Changing a nanobody against a DNA circulation N-terminal domain-containing protein

The target is a DNA circulation N-terminal domain-containing protein from Bacillota.

Target sequence: MDKLKYKTFVWPHNPTVYKEEYLREPQYYKGDDGEYYFDAMGDEKLTITGTGAFFGDDAFTQFKKLAKLFQETTPGNLEHPVWGIRYCYLTGLEMTQEPKDNYVSYRFTFTGAQTNGVVPR

Starting nanobody binder, numbered sequentially: QVQLVESGGGLVQPGGSLRLSCAASRSIDDVLFMGWYRQAPGKERESVASHQPRSPTKYADSVKGRFTISRDNAKNTVYLQMNSLKPEDTAVYYCTTFLLDDPEPSWGQGTQVTVSS

The predicted pose of the binder on its target:
Amino acid sequence: MDKLKYKTFVWPHNPTVYKEEYLREPQYYKGDDGEYYFDAMGDEKLTITGTGAFFGDDAFTQFKKLAKLFQETTPGNLEHPVWGIRYCYLTGLEMTQEPKDNYVSYRFTFTGAQTNGVVPR
Amino acid sequence: QVQLVESGGGLVQPGGSLRLSCAASRSIDDVLFMGWYRQAPGKERESVASHQPRSPTKYADSVKGRFTISRDNAKNTVYLQMNSLKPEDTAVYYCTTFLLDDPEPSWGQGTQVTVSS
């Protein structure tokens, strides 16, 4: 499997840029003395961004498939051929250049979804 | 496929204002992309302003702070408010929309804007 896949959509050509960012925010508590103390690292937040293009007679059709998934409010599996599977919402989708015949430039954003410690398939 | 008709162009003095309208033949509630583009004689068409749902509006650097894209879904119309117009803004202005139910983006025929003293 050498193609990026989200739910039922398989990228015809993988994005030229794909980035996963994992972030945790420190959490603090206020002690009885009024001072703040480090408590723990917050929950891990995953943001995935990518850019690329669809080419050929089906370029707009491919983008519309993503646009339909973007309208869904449910998470699903984002399957990367190298990075593995992430359970994510598609939370951003845009065309990044003017529409042209047989060409759609895009940017997407996925946001990691919480699970009960199990990644659904 | 939606039909788009631009209007509101014309001749205006530098520093003046125009409001362009782009009337769509059907609902634009399901728009994936809408934008205004322009082409001056002998030049490539360039993006002026673009909007996609749940995304920040984008403007060309040359028009930021002077132009504003908007829409009125009840009237199926996209607008471009152009203020502080300059001779460099002279061009044919085109509206485009890409609706979910259309196979591809639609373009209007264009409206001429001429900024001249």

All structures here are predicted, and all binding outcomes are computed from them rather than measured.

The first mutant carries R54F and E104W. In the starting binder, Arg54 in CDR2 rests against target Phe70, and Glu104 in CDR3 against target Phe60. The changes seem to hurt predicted binding badly. No reliable pose emerges to explain why, and the starting design remains the baseline.

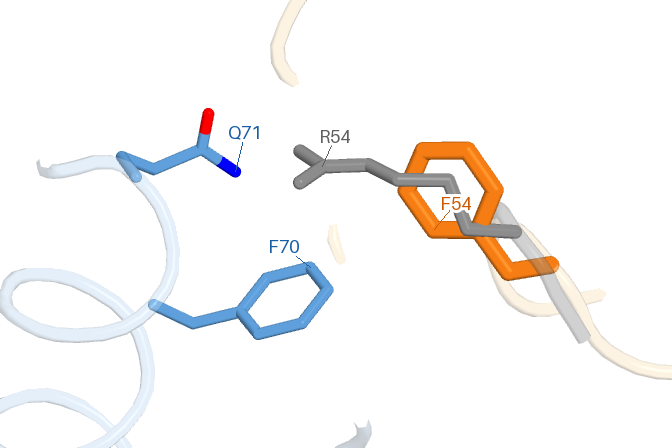
R54F near target Phe70 and Gln71, with the old side chain gray, the new one orange and target residues blue. The close-ups each come from a single predicted structure, whose polar contacts are dashed; the text follows the consensus of the predictions, so the two can differ.

D30N and L32F both lie in CDR1, where Asp30 makes no steady contact and Leu32 touches target Ala67. In this mutant, predicted binding is enhanced, and it becomes the baseline. Asn30 stays out of contact, while Phe32 reaches target Phe63, Ala67, Phe70, Leu93 and Met95. The larger ring probably fills a hydrophobic patch between helix and strand, although neither change is tested alone.

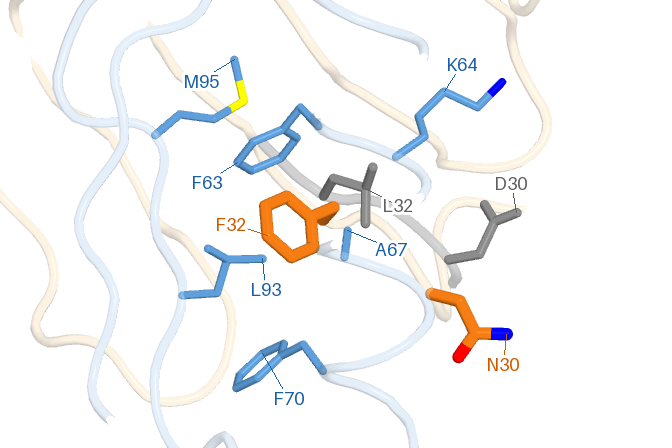
L32F and D30N, with target Phe63, Ala67, Phe70, Leu93 and Met95.

R54H and L100V replace Arg54, which now also hydrogen-bonds to the backbone of target Phe70, and CDR3's Leu100, which touches target Ala67. With the binder so modified, its predicted affinity falls sharply. The complex is uncertain, but both shorter side chains may fall short of their partners.

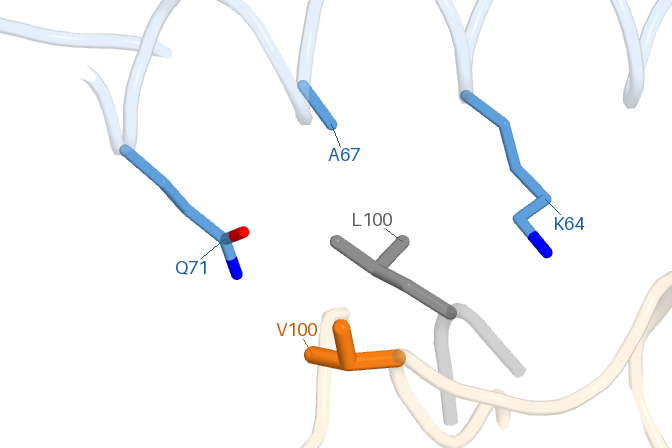
L100V beside target Lys64, Ala67 and Gln71.

Q52V comes with D102Y. Gln52 in CDR2 lies against target Glu94 and Met95 and hydrogen-bonds to the latter's backbone, while the backbone of binder Asp102 bonds to target Lys64. The binder bearing these changes is predicted to underperform the baseline greatly. It has no dependable pose, though valine's inability to make glutamine's side-chain hydrogen bond is a plausible cause.

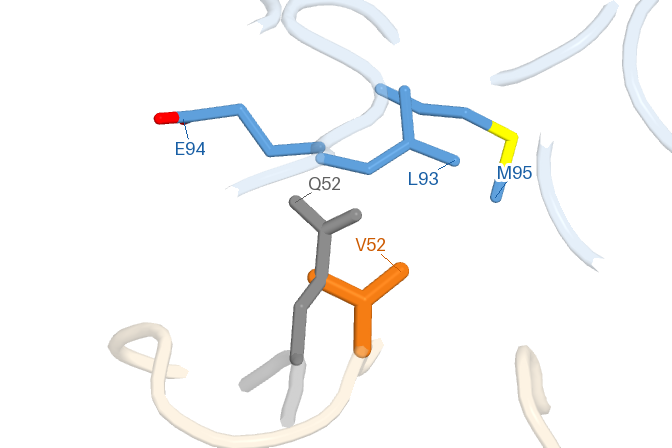
Q52V beside target Leu93, Glu94 and Met95.

F33Y and L99P alter CDR1's Phe33, which touches target Met95 and Pro99, and CDR3's Leu99, which has no steady partner. The outcome is a predicted gain in binding, and both changes join the baseline. Tyr33 keeps the old contacts and adds target Glu98, to which framework Ser47 now hydrogen-bonds. The hydroxyl may suit this polar edge of the site, and Pro99 of the binder, still out of contact, may stiffen its loop.

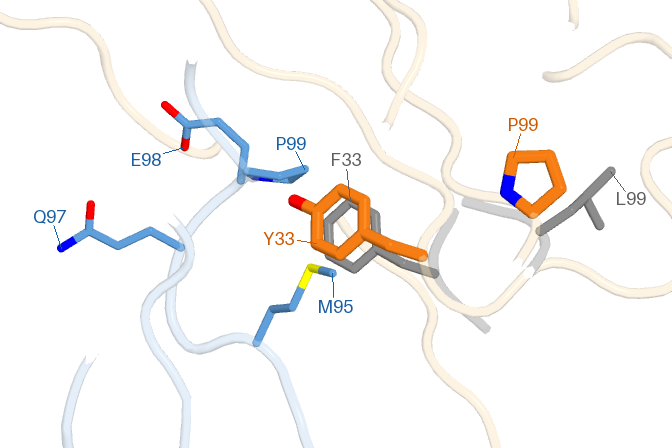
F33Y and L99P, with target Met95, Gln97, Glu98 and Pro99.

F32L and P105A change Phe32, seated in the hydrophobic patch, and CDR3's Pro105, which touches target Phe60 and Pro99. The predicted affinity they confer trails the baseline's by far. Ala105 keeps both partners, but Leu32 reaches only target Phe63 and Ala67. Thinner packing and a looser CDR3 could both contribute.

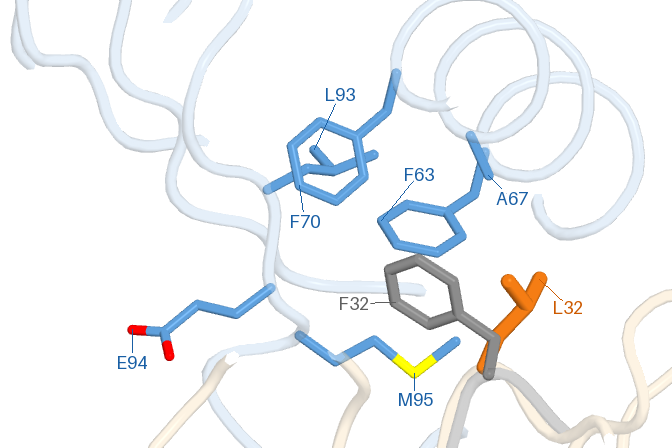
F32L among target Phe63, Ala67, Phe70, Leu93 and Met95.

F32L returns with Y33L and R54S, replacing both CDR1 rings and the arginine at target Phe70. These changes seem to hurt predicted binding. Leu32 again covers less of the patch, and binder Leu33 and Ser47 lose target Glu98. Ser54, however, still touches target Phe70 and bonds to the backbone of target Leu93, which may soften the loss.

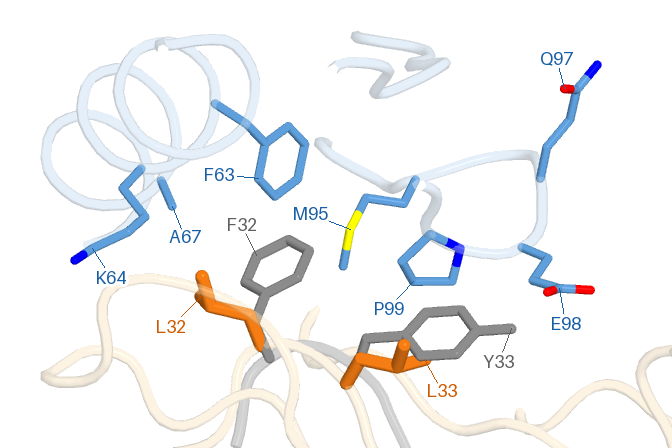
F32L and Y33L, with target Phe63, Ala67, Met95, Glu98 and Pro99.

F32H, S55G and P105Y alter the ring in the patch, a CDR2 serine that grazes target Glu94, and the proline against target Phe60 and Pro99. Predicted binding is greatly diminished. His32 bonds to the backbone of target Leu93 but loses target Ala67, Glu94 and Met95. Tyr105 keeps proline's partners, while binder Ser47 loses its bonds to target Glu98. A polar ring may suit the greasy patch poorly.

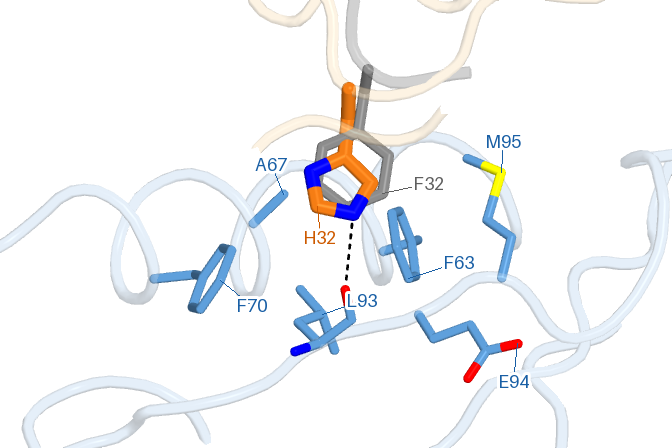
F32H among target Phe63, Ala67, Phe70, Leu93 and Met95.

F32I, M34L and L100F change Phe32 again, along with Met34, which has no steady contact, and Leu100, which touches target Ala67. Once modified, the binder holds about steady in predicted affinity, so the baseline stays. Ile32 meets only the target's helix, at Phe63, Lys64 and Ala67. Phe100 touches target Ala67 and Gln71 and bonds through its backbone to target Lys64, perhaps offsetting the lost packing.

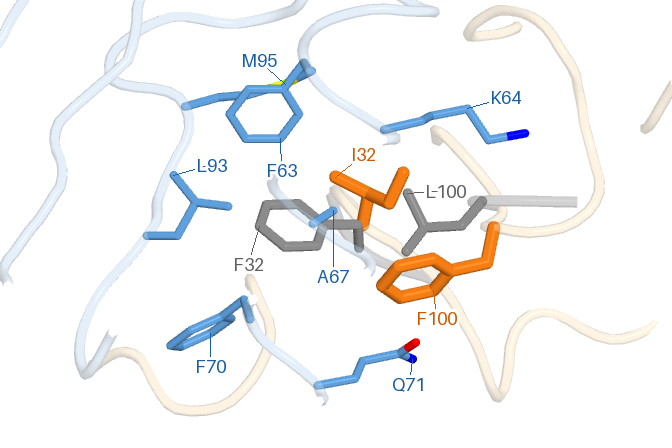
F32I and L100F, with target Phe63, Lys64, Ala67 and Gln71.

T96V, L100Q and P105Y all fall in CDR3, where Thr96 touches target Pro99, Leu100 target Ala67, and Pro105 target Phe60 and Pro99. The binder bearing them is predicted to do far worse than the baseline. It cannot be placed reliably, so crowding by tyrosine or misplaced polarity from glutamine are only guesses.

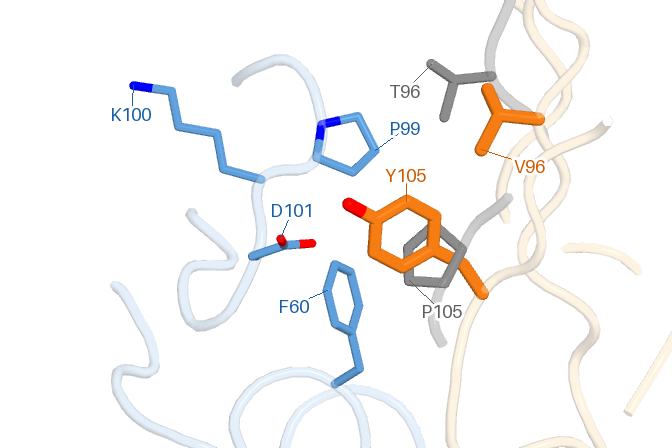
P105Y and T96V near target Phe60, Pro99, Lys100 and Asp101.

R54K, K58N and F98Y replace the arginine at target Phe70, a CDR2 lysine salt-bridged to target Glu94 but close to target Arg107, and a CDR3 ring against target Phe60, Lys64 and Met95. The outcome is a large loss of predicted binding. No trustworthy pose results, and disturbing three contacts together obscures which one matters.

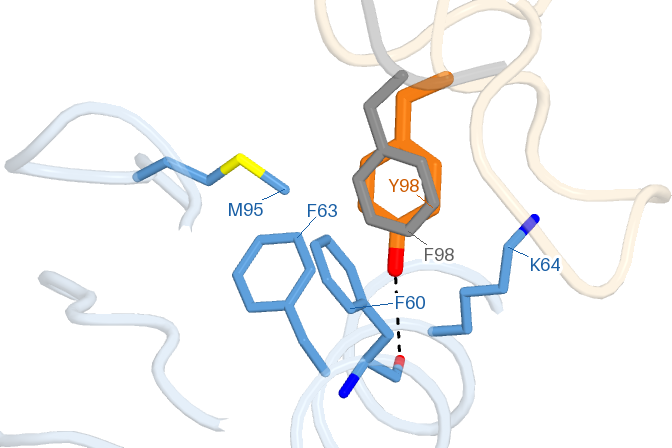
F98Y among target Phe60, Phe63, Lys64 and Met95.

R54P and S55R alter CDR2 neighbours, one bonded to target Phe70 and the other just brushing target Glu94. The predicted affinity they confer lags far behind the baseline's. The binding geometry is unresolved, but proline cannot donate arginine's hydrogen bond and may distort the loop.

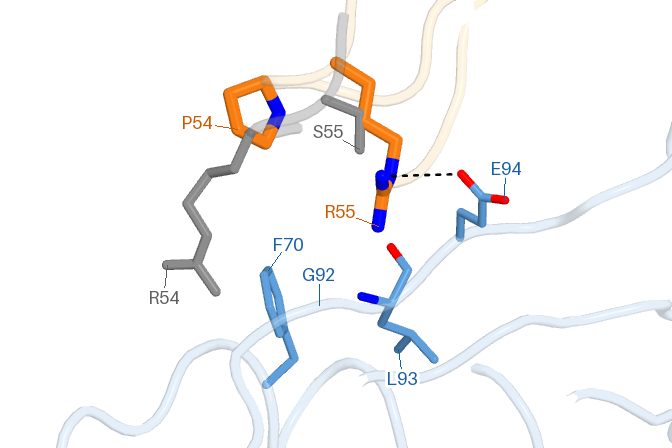
S55R and R54P near target Phe70, Gly92, Leu93 and Glu94.

Q52L and F98Y replace the glutamine bonded to target Met95 and the ring beside target Phe60. The pair seems to hurt predicted binding severely, leaving no convincing pose. Leucine has no side-chain hydrogen bond to offer, and tyrosine may bury a hydroxyl among nonpolar groups. Both readings fit the earlier mutants at these positions.

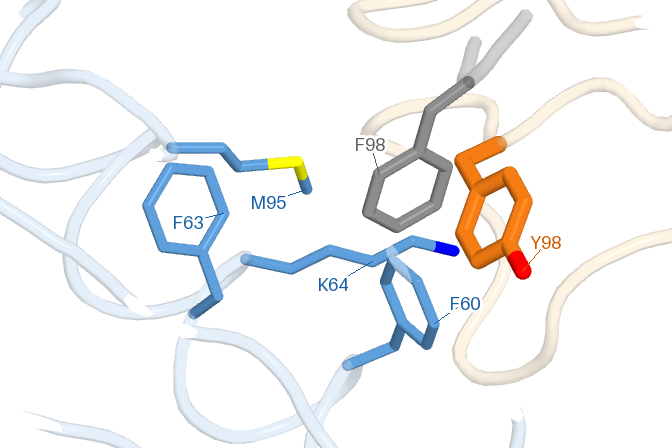
F98Y with target Phe60, Phe63, Lys64 and Met95.

Y33E and P105F change Tyr33, which lies against target Met95, Glu98 and Pro99, and Pro105, against target Phe60 and Pro99. In this mutant, predicted binding is much diminished. Its placement is uncertain, but the new glutamate could repel target Glu98 while giving up the ring's packing.

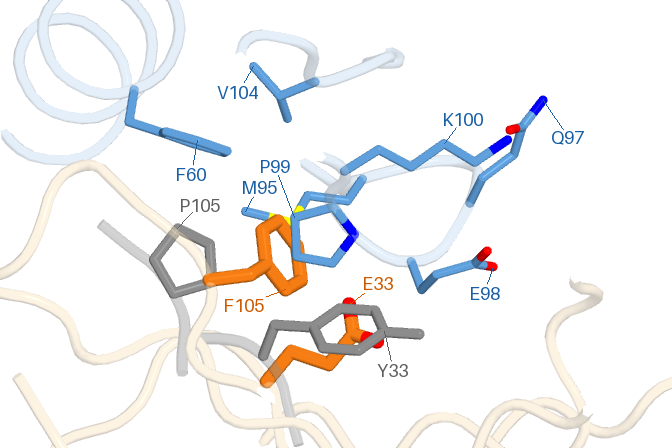
Y33E and P105F laid onto the baseline's pose, with target Phe60, Met95, Glu98 and Pro99.

V31A, P103E and E104P replace CDR1's Val31, which has no steady contact, and two CDR3 residues: Pro103, which skims target Phe60 and Lys64, and Glu104, which touches target Phe60. Through these changes the binder's predicted affinity rises, making this the baseline. Ala31 and Pro104 make no steady contact, while a backbone bond to target Lys64 appears at Glu103 and disappears at Asp102. Binder Phe98 gains target Phe63 and Pro99, suggesting that a reshaped CDR3 seats this ring better.

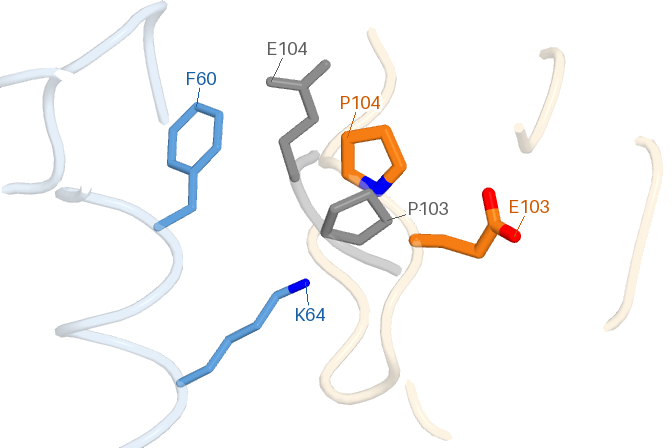
P103E and E104P near target Phe60 and Lys64.

P53F and S55G alter marginal CDR2 contacts, Pro53 with target Phe70 and Leu93, and Ser55 with target Leu93 and Glu94. The binder bearing them is predicted to perform much like the baseline, which is kept. Phe53 lies against target Phe70 and Gln71, and Gly55 has no steady partner. The contacts do not explain why the added packing brings no gain.

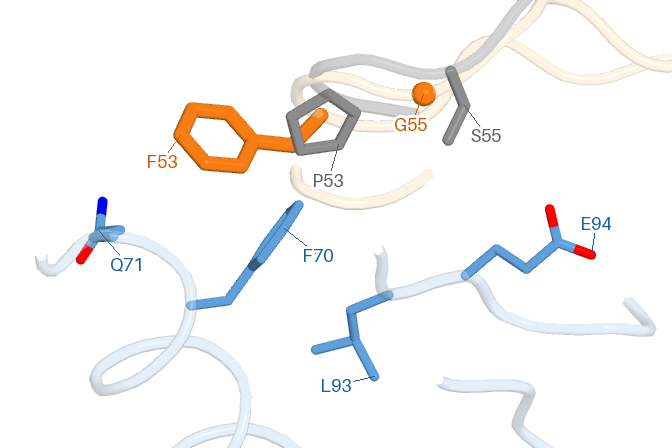
P53F and S55G near target Phe70, Gln71, Leu93 and Glu94.

The best design overall carries D30N, V31A, L32F, F33Y, L99P, P103E and E104P. It is predicted to bind far better than the start, with a confidently modelled interface.

Final sequence: QVQLVESGGGLVQPGGSLRLSCAASRSIDNAFYMGWYRQAPGKERESVASHQPRSPTKYADSVKGRFTISRDNAKNTVYLQMNSLKPEDTAVYYCTTFPLDDEPPSWGQGTQVTVSS

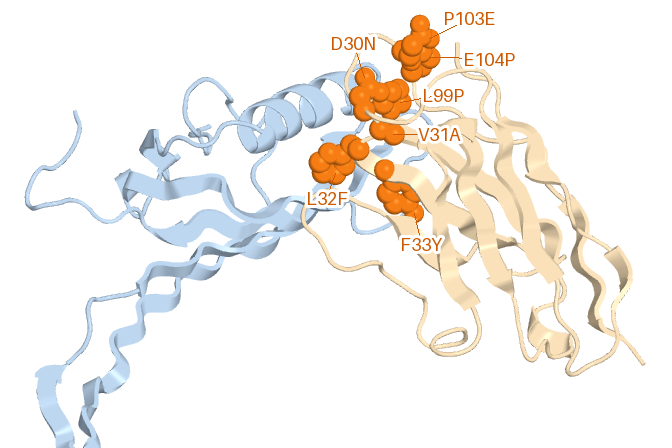
The whole final complex, with the target pale blue, the binder pale orange and side chains that differ from the start as orange spheres.

The predictions favor a binder that covers this target's hydrophobic surface with three rings: Phe32 against target Phe63, Ala67, Phe70 and Leu93; Tyr33 against target Met95 and the loop from Gln97 to Pro99; and Phe98 against target Phe60, Phe63 and Met95. Nonpolar Leu100, Pro105 and framework Trp107 extend the binder's packing.

Around this core they favor polar anchors. Binder Gln52 and Arg54 bond to the target backbone at Met95 and Phe70, the CDR3 backbone holds target Lys64, and framework Arg45 and Ser47 engage target Glu98. Prolines at binder positions 99 and 104 may help by shaping the loop.

Because every mutant combines changes, the cautions are tentative. The predictions disfavor nonpolar replacements for binder Gln52, replacement of Arg54 or Pro105, tyrosine at 98 and an acid at 33. They also disfavor a smaller side chain at 32, which breaks even only as isoleucine alongside M34L and L100F.